# Reading the interface between a minibinder and an Fe-S oxidoreductase

The target is an archaeal Fe-S oxidoreductase, or possibly one domain of it.

Target sequence: MKSSLESGEPCVRHRCVKCCIETEMPLTEEDIRRISGLGYKAEEFSVRDGEKFRLKNKFGRCVFLTDEGCKIYAFRPEGCRLYPLVFDDSLKKPVLDELCPYREEFGIKRSDLERLLRLIEKL

Starting binder sequence: GPPSPFEPVDVRPYSASLEAFLADNRELYERVVRKAARRRREQGLPPGFEFASPHLAERRRRAAAAAQ

Structure prediction before any mutation:
Amino acid sequence: MKSSLESGEPCVRHRCVKCCIETEMPLTEEDIRRISGLGYKAEEFSVRDGEKFRLKNKFGRCVFLTDEGCKIYAFRPEGCRLYPLVFDDSLKKPVLDELCPYREEFGIKRSDLERLLRLIEKL
Amino acid sequence: GPPSPFEPVDVRPYSASLEAFLADNRELYERVVRKAARRRREQGLPPGFEFASPHLAERRRRAAAAAQ
Repeated sequence: MKSSLESGEPCVRHRCVKCCIETEMPLTEEDIRRISGLGYKAEEFSVRDGEKFRLKNKFGRCVFLTDEGCKIYAFRPEGCRLYPLVFDDSLKKPVLDELCPYREEFGIKRSDLERLLRLIEKL
Repeated sequence: GPPSPFEPVDVRPYSASLEAFLADNRELYERVVRKAARRRREQGLPPGFEFASPHLAERRRRAAAAAQ
């Protein structure tokens, strides 16, 4: 049985944090507001990337990555919640990122695809 | 009956379920295609770049290696 993207169960079971190493996950304004609402200053977790923002790293790892995993897991940026579901600009289609070794353990549903497309519009 | 938001989709390129989803969401999909292409060009990313991915640095490295 495949796991939902929201559960993140394959990542927990395999103890995989590969997507948090040298992350460049883009952030929406909503992501920044949600994480700031936890008490973090935006400059602690985001960096400017042109006209937009992306997650900040500390020592080559996502600023929120701990030995126990992501310390804001329930409040992750939308892109982190959808990963390994990403959009391939050449195929012009949603795909599962080949860099995620557990991508086939996730079951993708129509709402996940809609969330991805709406995320891209906000970036 | 009409597709539920929980209906599974096979995300492989050109799968019938993925194509049906894109057709059902044509206006949103077309906007996204234009946005992704514009963002790729603005960021100087190579063709075939995966948008909304945390692995941009690795993708840039692989694209540069393939071009040599």

Every structure and binding outcome here is a computed prediction, with no experimental measurement behind it.

## The binder's loops and their flanking helices

Let's talk about V9F/V11W/H55E/L56N, made on the starting design, our reference. Binder V9 makes a backbone hydrogen bond with target I108, V11 nestles against target L85 and P94, H55 hydrogen-bonds to target Y83, and L56 touches target E24. The variant is predicted to hurt binding badly.

The pose shifts. W11 keeps its neighbours and N56 bonds to target E24, but F9 loses its backbone bond, E55 has no steady partner, and binder P3 and P5 lose contacts. Disruption in both loops probably contributes.

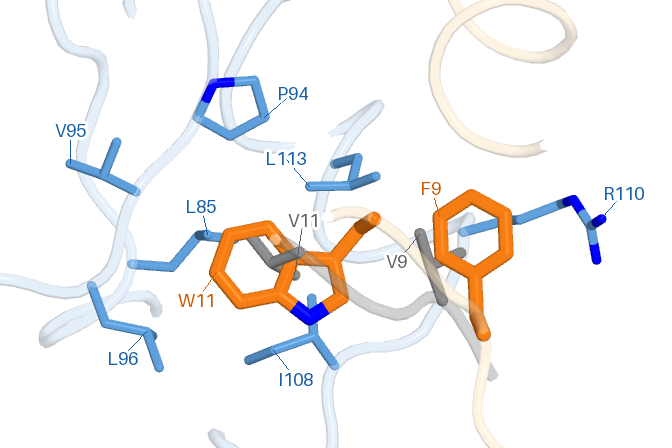
V11W and V9F near target L85, P94, I108 and R110, with old side chains gray, new ones orange and target residues blue. Here and below, any dashes link polar atoms that lie close in one sampled model; the text counts only contacts that most of the models share.

L22F/L28H/A37T/F49H replaces the peripheral L22 and A37, along with L28, which lies against target L117, R118 and E121, and F49, whose backbone bonds to target D89. In terms of predicted binding, it is a large step backward from the reference.

No reliable pose emerges, so contacts cannot explain the result. Placing polar histidine against target L117 is one possible cause.

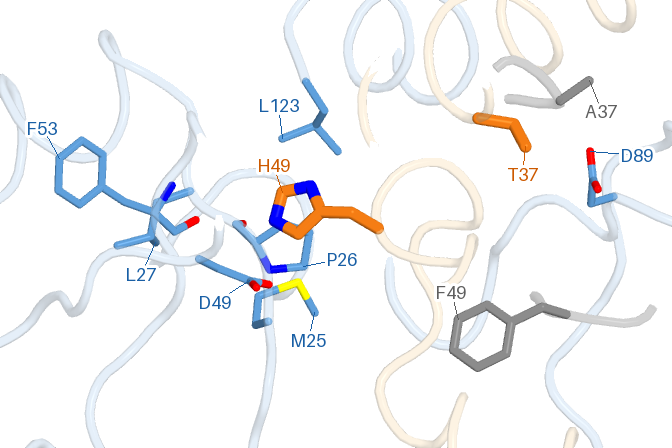
F49H and A37T, laid onto the reference pose, near target D49, D89 and L123.

L56R changes only the leucine beside target E24. It may leave the binder about as potent as the reference, the prediction suggests, and it is not kept.

R56 forms salt bridges with target E24 and D49 but approaches the positive target R54, while binder A57 loses a backbone bond. These effects may cancel.

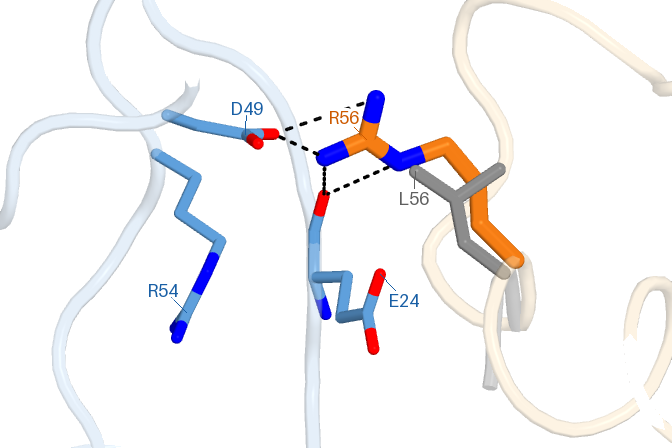
L56R beside target E24, D49 and R54.

F21E/A36Y/P54W/R62Y spans the binder. F21 covers target L113 and L117, A36 touches target F87, P54 sits against target C19, M25 and Y83, and R62 grazes target E98 and L99. Our model estimates that the variant greatly diminishes binding.

It cannot be placed with confidence. A charge on a hydrophobic patch, or tryptophan crowding the proline's site, could each be responsible.

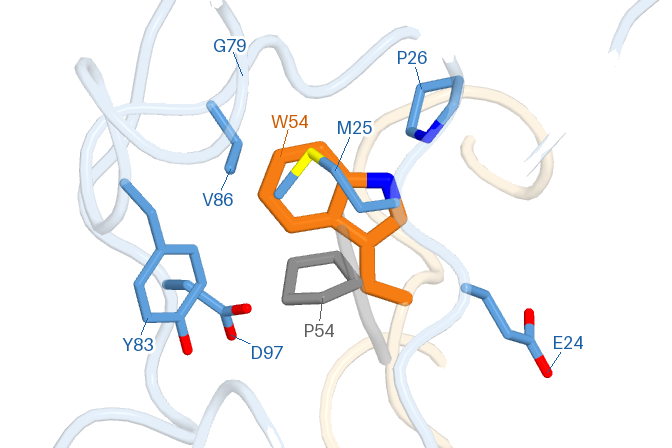
P54W among target E24, M25, Y83 and V86.

P5Q replaces a loop proline whose backbone bonds to target R110 and S111. The P5Q form is expected to grip the target about as tightly as the reference.

Q5 makes the same bonds, probably because they do not depend on the proline ring.

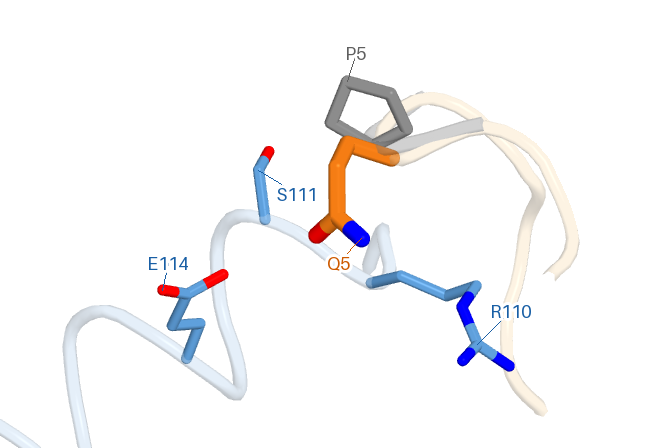
P5Q beside target R110, S111 and E114.

Let's talk about E19D/A37E/L56I/E58L, all in helices. E19 pairs with target K93, A37 brushes target D89, L56 touches target E24, and E58 touches target L99. Predicted binding hardly changes.

D19 preserves its salt bridge and E37 adds one to target K92. However, I56 and L58 largely disengage, and binder R60 loses its bridge to target E24. Gains and losses appear to balance.

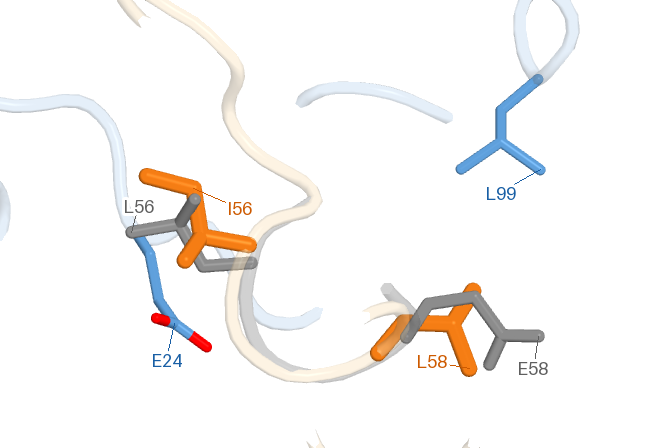
E58L and L56I near target E24 and L99.

F6D/V11L/H55Y/L56R alters the residues resting on target K109, the target patch around V95, target Y83 and target E24, respectively. In terms of predicted binding, it is neither a gain nor a loss, so the starting design remains the reference.

D6 stays on target K109, while L11 gives up target L85 and P94. Y55 trades the hydrogen bond with target Y83 for bonds to the backbone of target K18 and C19, and R56 pairs with target D49. This looks like an even exchange.

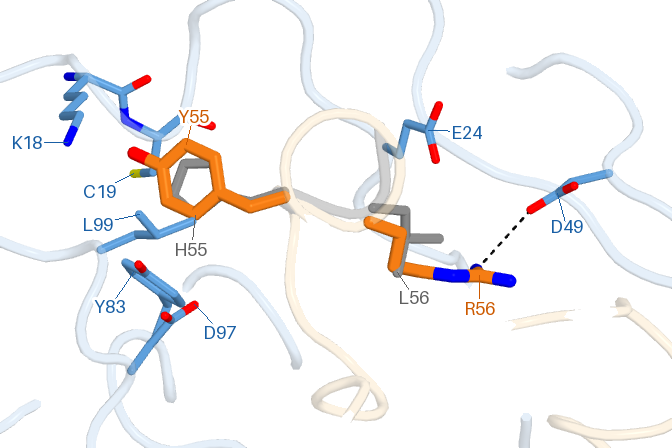
H55Y and L56R with target K18, C19, E24, D49 and Y83.

## Around the target's strand and acidic loops

F49Y adds a hydroxyl to a loop residue that meets target D89 through its backbone. The edit may leave the binder equally potent, according to the model.

The backbone bond persists, and the hydroxyl finds no partner, which probably explains the indifference.

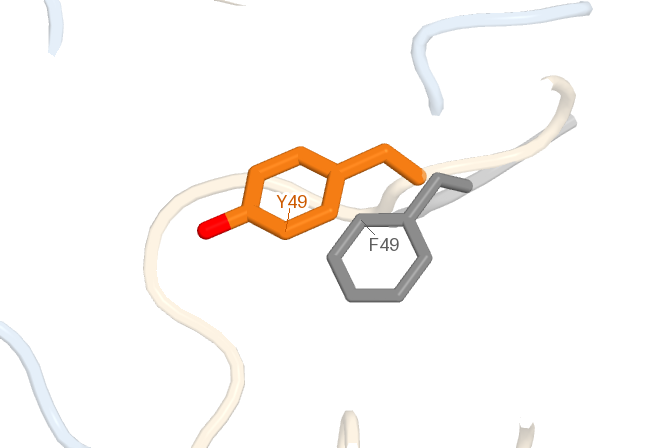
F49Y, with no target residue close enough to draw.

In F6D/R40V/Q43E/L56R, the original F6 touches target K109, R40 forms a salt bridge with target D89, Q43 skims target D49, and L56 touches target E24. Our model estimates that the variant boosts binding, and it becomes the reference with all four edits.

R56 bridges target E24 and D49, D6 stays on target K109, V40 touches target D89 without a salt bridge, and E43 has no steady partner. Binder K35 and F51 gain contacts, although A36 and F51 also lose some. No single edit earns the credit. Since L56R was neutral alone and in a group containing F6D, the gain may involve R40V, Q43E or the combination.

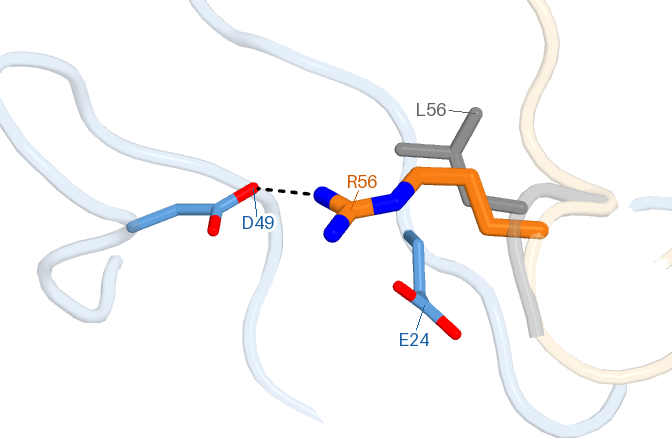
L56R with target E24 and D49.

E50I replaces a loop glutamate that lies on target V86, close to the acidic target D88 and D97. The E50I form is predicted to grip the target more tightly, and it becomes the new reference.

I50 rests against target V86 and D88, and binder Y14 and L18 gain contacts farther away. Here the edit is isolated. Isoleucine likely helps by removing repulsion between negative charges while offering the valine a hydrophobic partner.

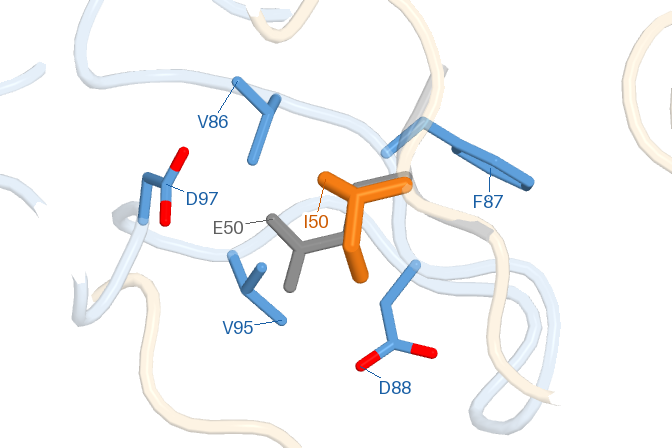
E50I beside target V86, D88 and D97.

Let's talk about P5Q on this reference, where P5 still bonds through its backbone to target R110 and S111. The edit leaves computed binding essentially unchanged and is not carried forward.

Q5 keeps those bonds, touches target S111 and hydrogen-bonds to target E114. The extra bond may do little more than replace one with water.

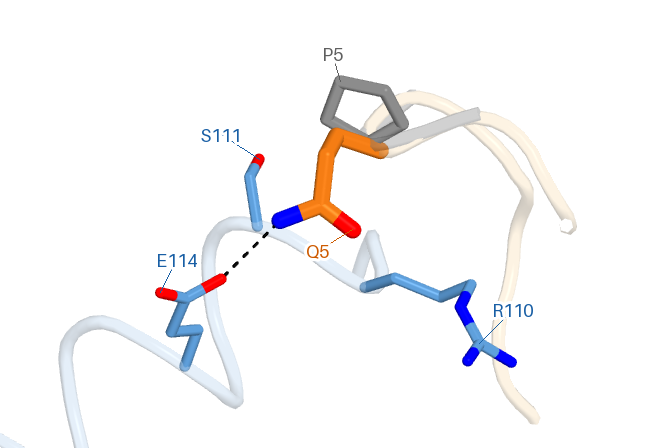
P5Q with target R110, S111 and E114.

A36S changes an alanine in the second helix that now only grazes target F87 and D89. In terms of predicted binding, it is neither a gain nor a loss, and A36 stays.

Serine remains just as peripheral, so a small polar group probably matters little here.

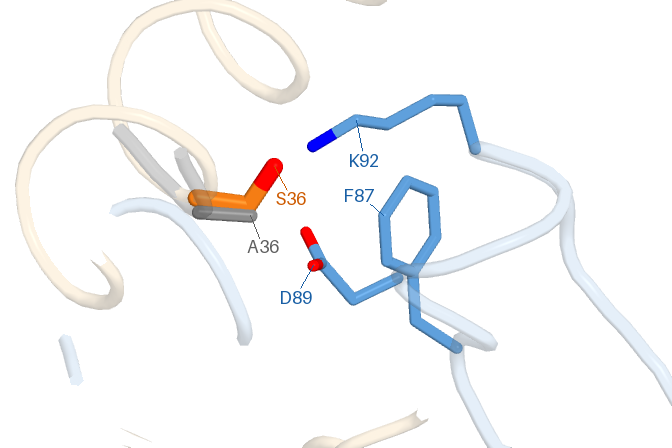
A36S near target F87, D89 and K92.

## The target's C-terminal helix and the surfaces under the binder's loops

P13D/F21Y/L22V/Y29L changes P13, which touches target L91, and F21, which spreads over target R110, L113, E114 and L117. L22 is marginal, and Y29 bonds to the backbone of target K92. The prediction is that these edits may render the binder far less potent.

Y21 bonds to the backbone of target E114, D13 leaves target L91, V22 has no steady contact, and L29 trades its hydrogen bond for contact with target L117. Binder V11 also loses target L85 and P94. The damage may come from loosening along this whole stretch.

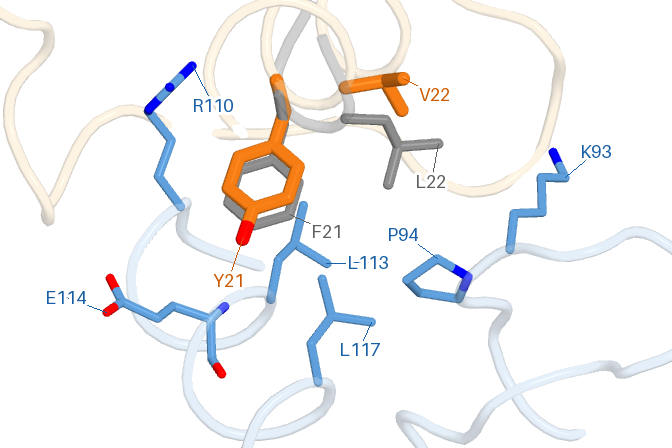
F21Y and L22V near target K93, P94, L113, E114 and L117.

In D24W/R39V/P54N/A57N, the original D24 pairs with target R110 and R39 touches target L123. P54 sits on target C19, M25 and Y83, and both it and A57 make backbone bonds to target E24. Our model estimates that the variant sharply diminishes binding.

Both backbone bonds survive, but W24 cannot make the salt bridge, V39 disengages, and N54 loses target Y83 despite a new bond to target T23. Binder R56 also loses target D49. Preserved backbone bonds apparently cannot offset these side-chain losses.

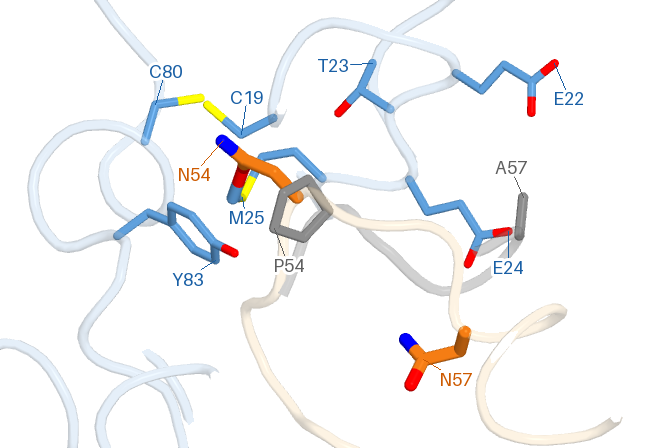
P54N and A57N among target C19, T23, E24, M25 and Y83.

R39L/F51D/R56I/R59Q replaces R39 on target L123, F51 on target F87, and two arginines bridging target acids: R56 to E24 and D49, and R59 to D97. This form is predicted to grip the target much less tightly.

L39 keeps its contact, but D51 loses both packing and the backbone bond to target F87. I56 moves to target D97 and L99, and Q59 has no steady partner. Adding an acid and removing positive charges probably suits this acidic surface poorly, on top of the lost aromatic contact.

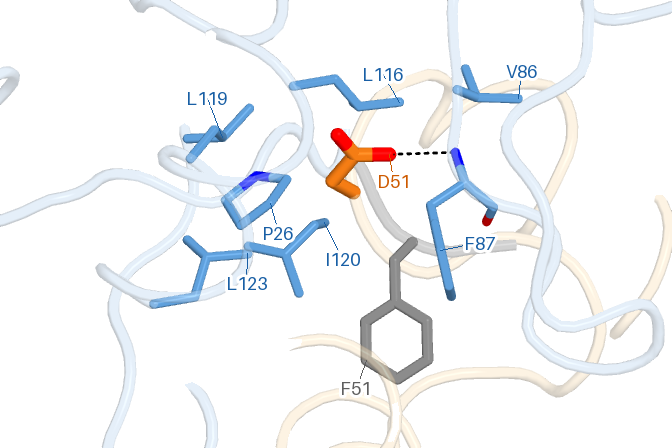
F51D near target V86, F87, I120 and L123.

Let's talk about V9A/L28G/I50V/F51L, which shrinks four hydrophobic residues. V9 lies on target R110 and L113, L28 on the helix around target L117, I50 on target V86 and D88, and F51 on target F87 and D89. The variant is predicted to hurt binding severely.

V50 and L51 keep their hold on the strand, whereas A9 and G28 lose steady contact and binder P5 loses backbone bonds. That points toward positions 9 and 28 without isolating either. Glycine may also destabilize the second helix.

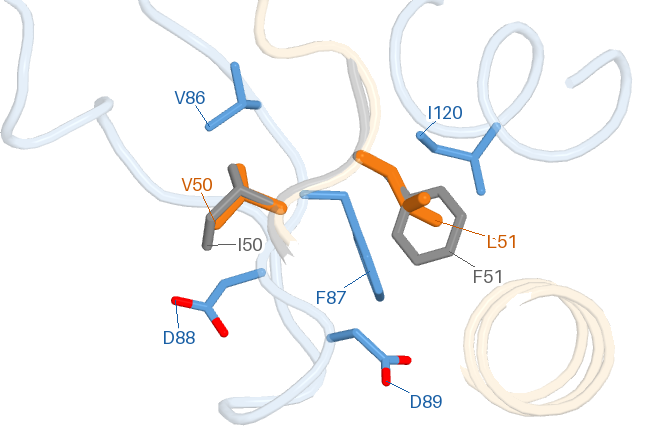
F51L and I50V with target V86, F87, D88 and I120.

P5I/F21Y/A37I/R59W replaces P5, bonded to target R110 and S111, F21 on the target helix, the marginal A37, and R59, paired with target D97. In terms of predicted binding, it is a step backward from the reference.

I5 keeps the backbone bonds and I37 reaches target K92. Y21 again bonds to target E114 but loses target L117, while W59 lies on target E98 and L99 without a salt bridge. Binder A57 and R61 also lose polar contacts. The new packing seems insufficient to repay these losses.

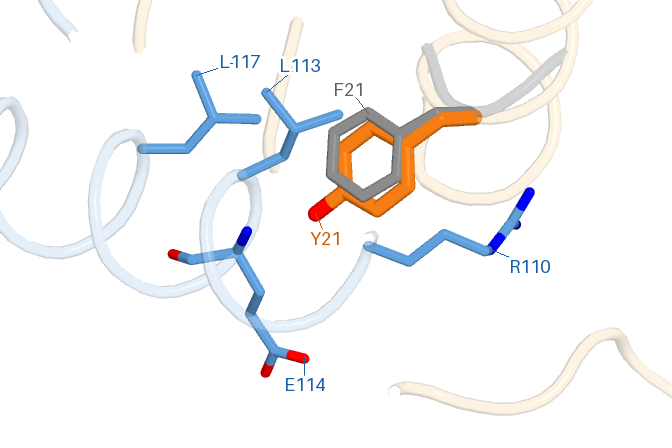
F21Y against target R110, L113, E114 and L117.

In L28F/V32S/R39G/R60H, the original L28 rests on target L117, R118 and E121, and V32 fits against target F87, L117 and I120. R39 touches target L123, and R60 pairs with target E24. As modelled, the edits may render the binder far less potent.

F28 keeps the same neighbours. S32 bonds to the backbone of target L117 but loses target F87, and G39 and H60 disengage. Likely costs include a polar residue in a hydrophobic cluster, a glycine in a helix and the missing salt bridge.

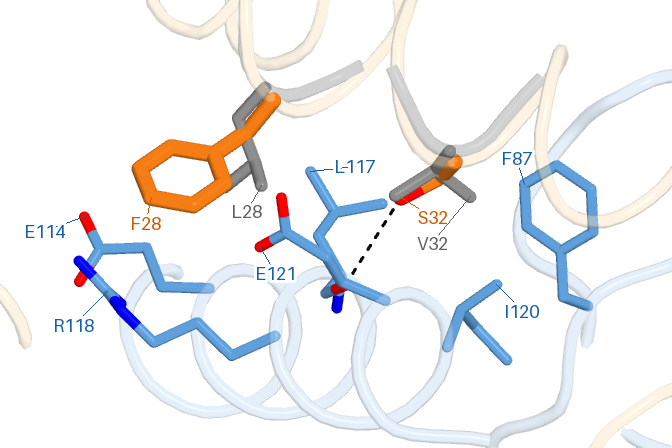
L28F and V32S with target F87, L117, R118, I120 and E121.

D6W/V9Y/N25Y/F49K changes D6 on target K109 and N25, which skims target R110. It also changes V9 and F49, whose backbones bond to target I108 and D89, respectively. Our model estimates that the variant greatly diminishes binding.

W6 and K49 keep their contacts, and Y25 gains target E114. Yet Y9 has no steady contact, and binder P3 and P5 again lose contacts around target R110. The N-terminal loop may need valine's particular fit at position 9.

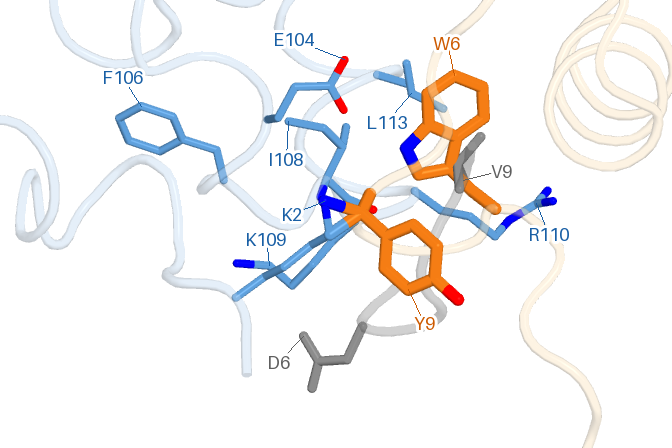
V9Y and D6W, with the reference binder laid onto the new pose, near target I108, K109, R110 and L113.

## The interface as a whole

The best design carries F6D/R40V/Q43E/E50I/L56R. It is predicted to bind far better than the start, with a confidently modelled interface.

Final sequence: GPPSPDEPVDVRPYSASLEAFLADNRELYERVVRKAARRVREEGLPPGFIFASPHRAERRRRAAAAAQ

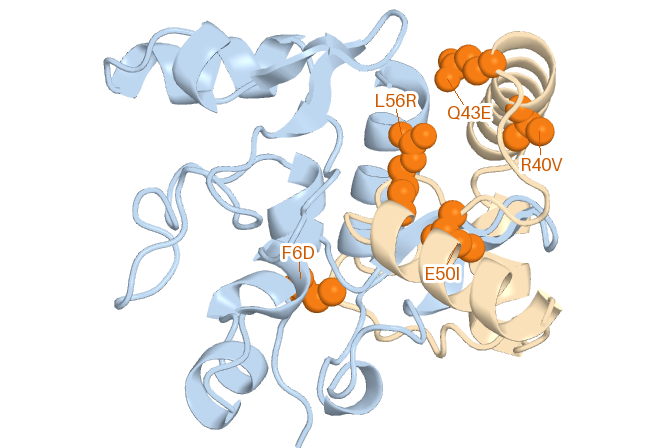
The whole final complex, with the target pale blue, the binder pale orange and side chains that differ from the start as orange spheres.

The predictions favor hydrophobic cover for target F87, L113, L117 and I120, supplied by binder F21, L28, V32 and F51. They also favor keeping binder V9, since every variant with a larger or smaller residue there loses N-terminal contacts, and P54 against target M25 and Y83. These preferences are inferred from grouped edits.

Near the target's acids, the clearest lesson is to use a hydrophobic residue such as isoleucine instead of glutamate at binder position 50. The favored design also presents R56, R59, R60 and R61 to target E22, E24, D49 and D97, although R56 alone brings no predicted gain. Binder positions 5 and 49, which bond through their backbones, tolerate glutamine and tyrosine respectively, and peripheral position 36 accepts serine.

The predictions argue against putting charged or small polar residues on the hydrophobic patches, placing glycine in the second helix, or stripping arginines from the third. An added hydrogen bond or salt bridge does not by itself promise tighter predicted binding, so weigh it against the contacts lost elsewhere.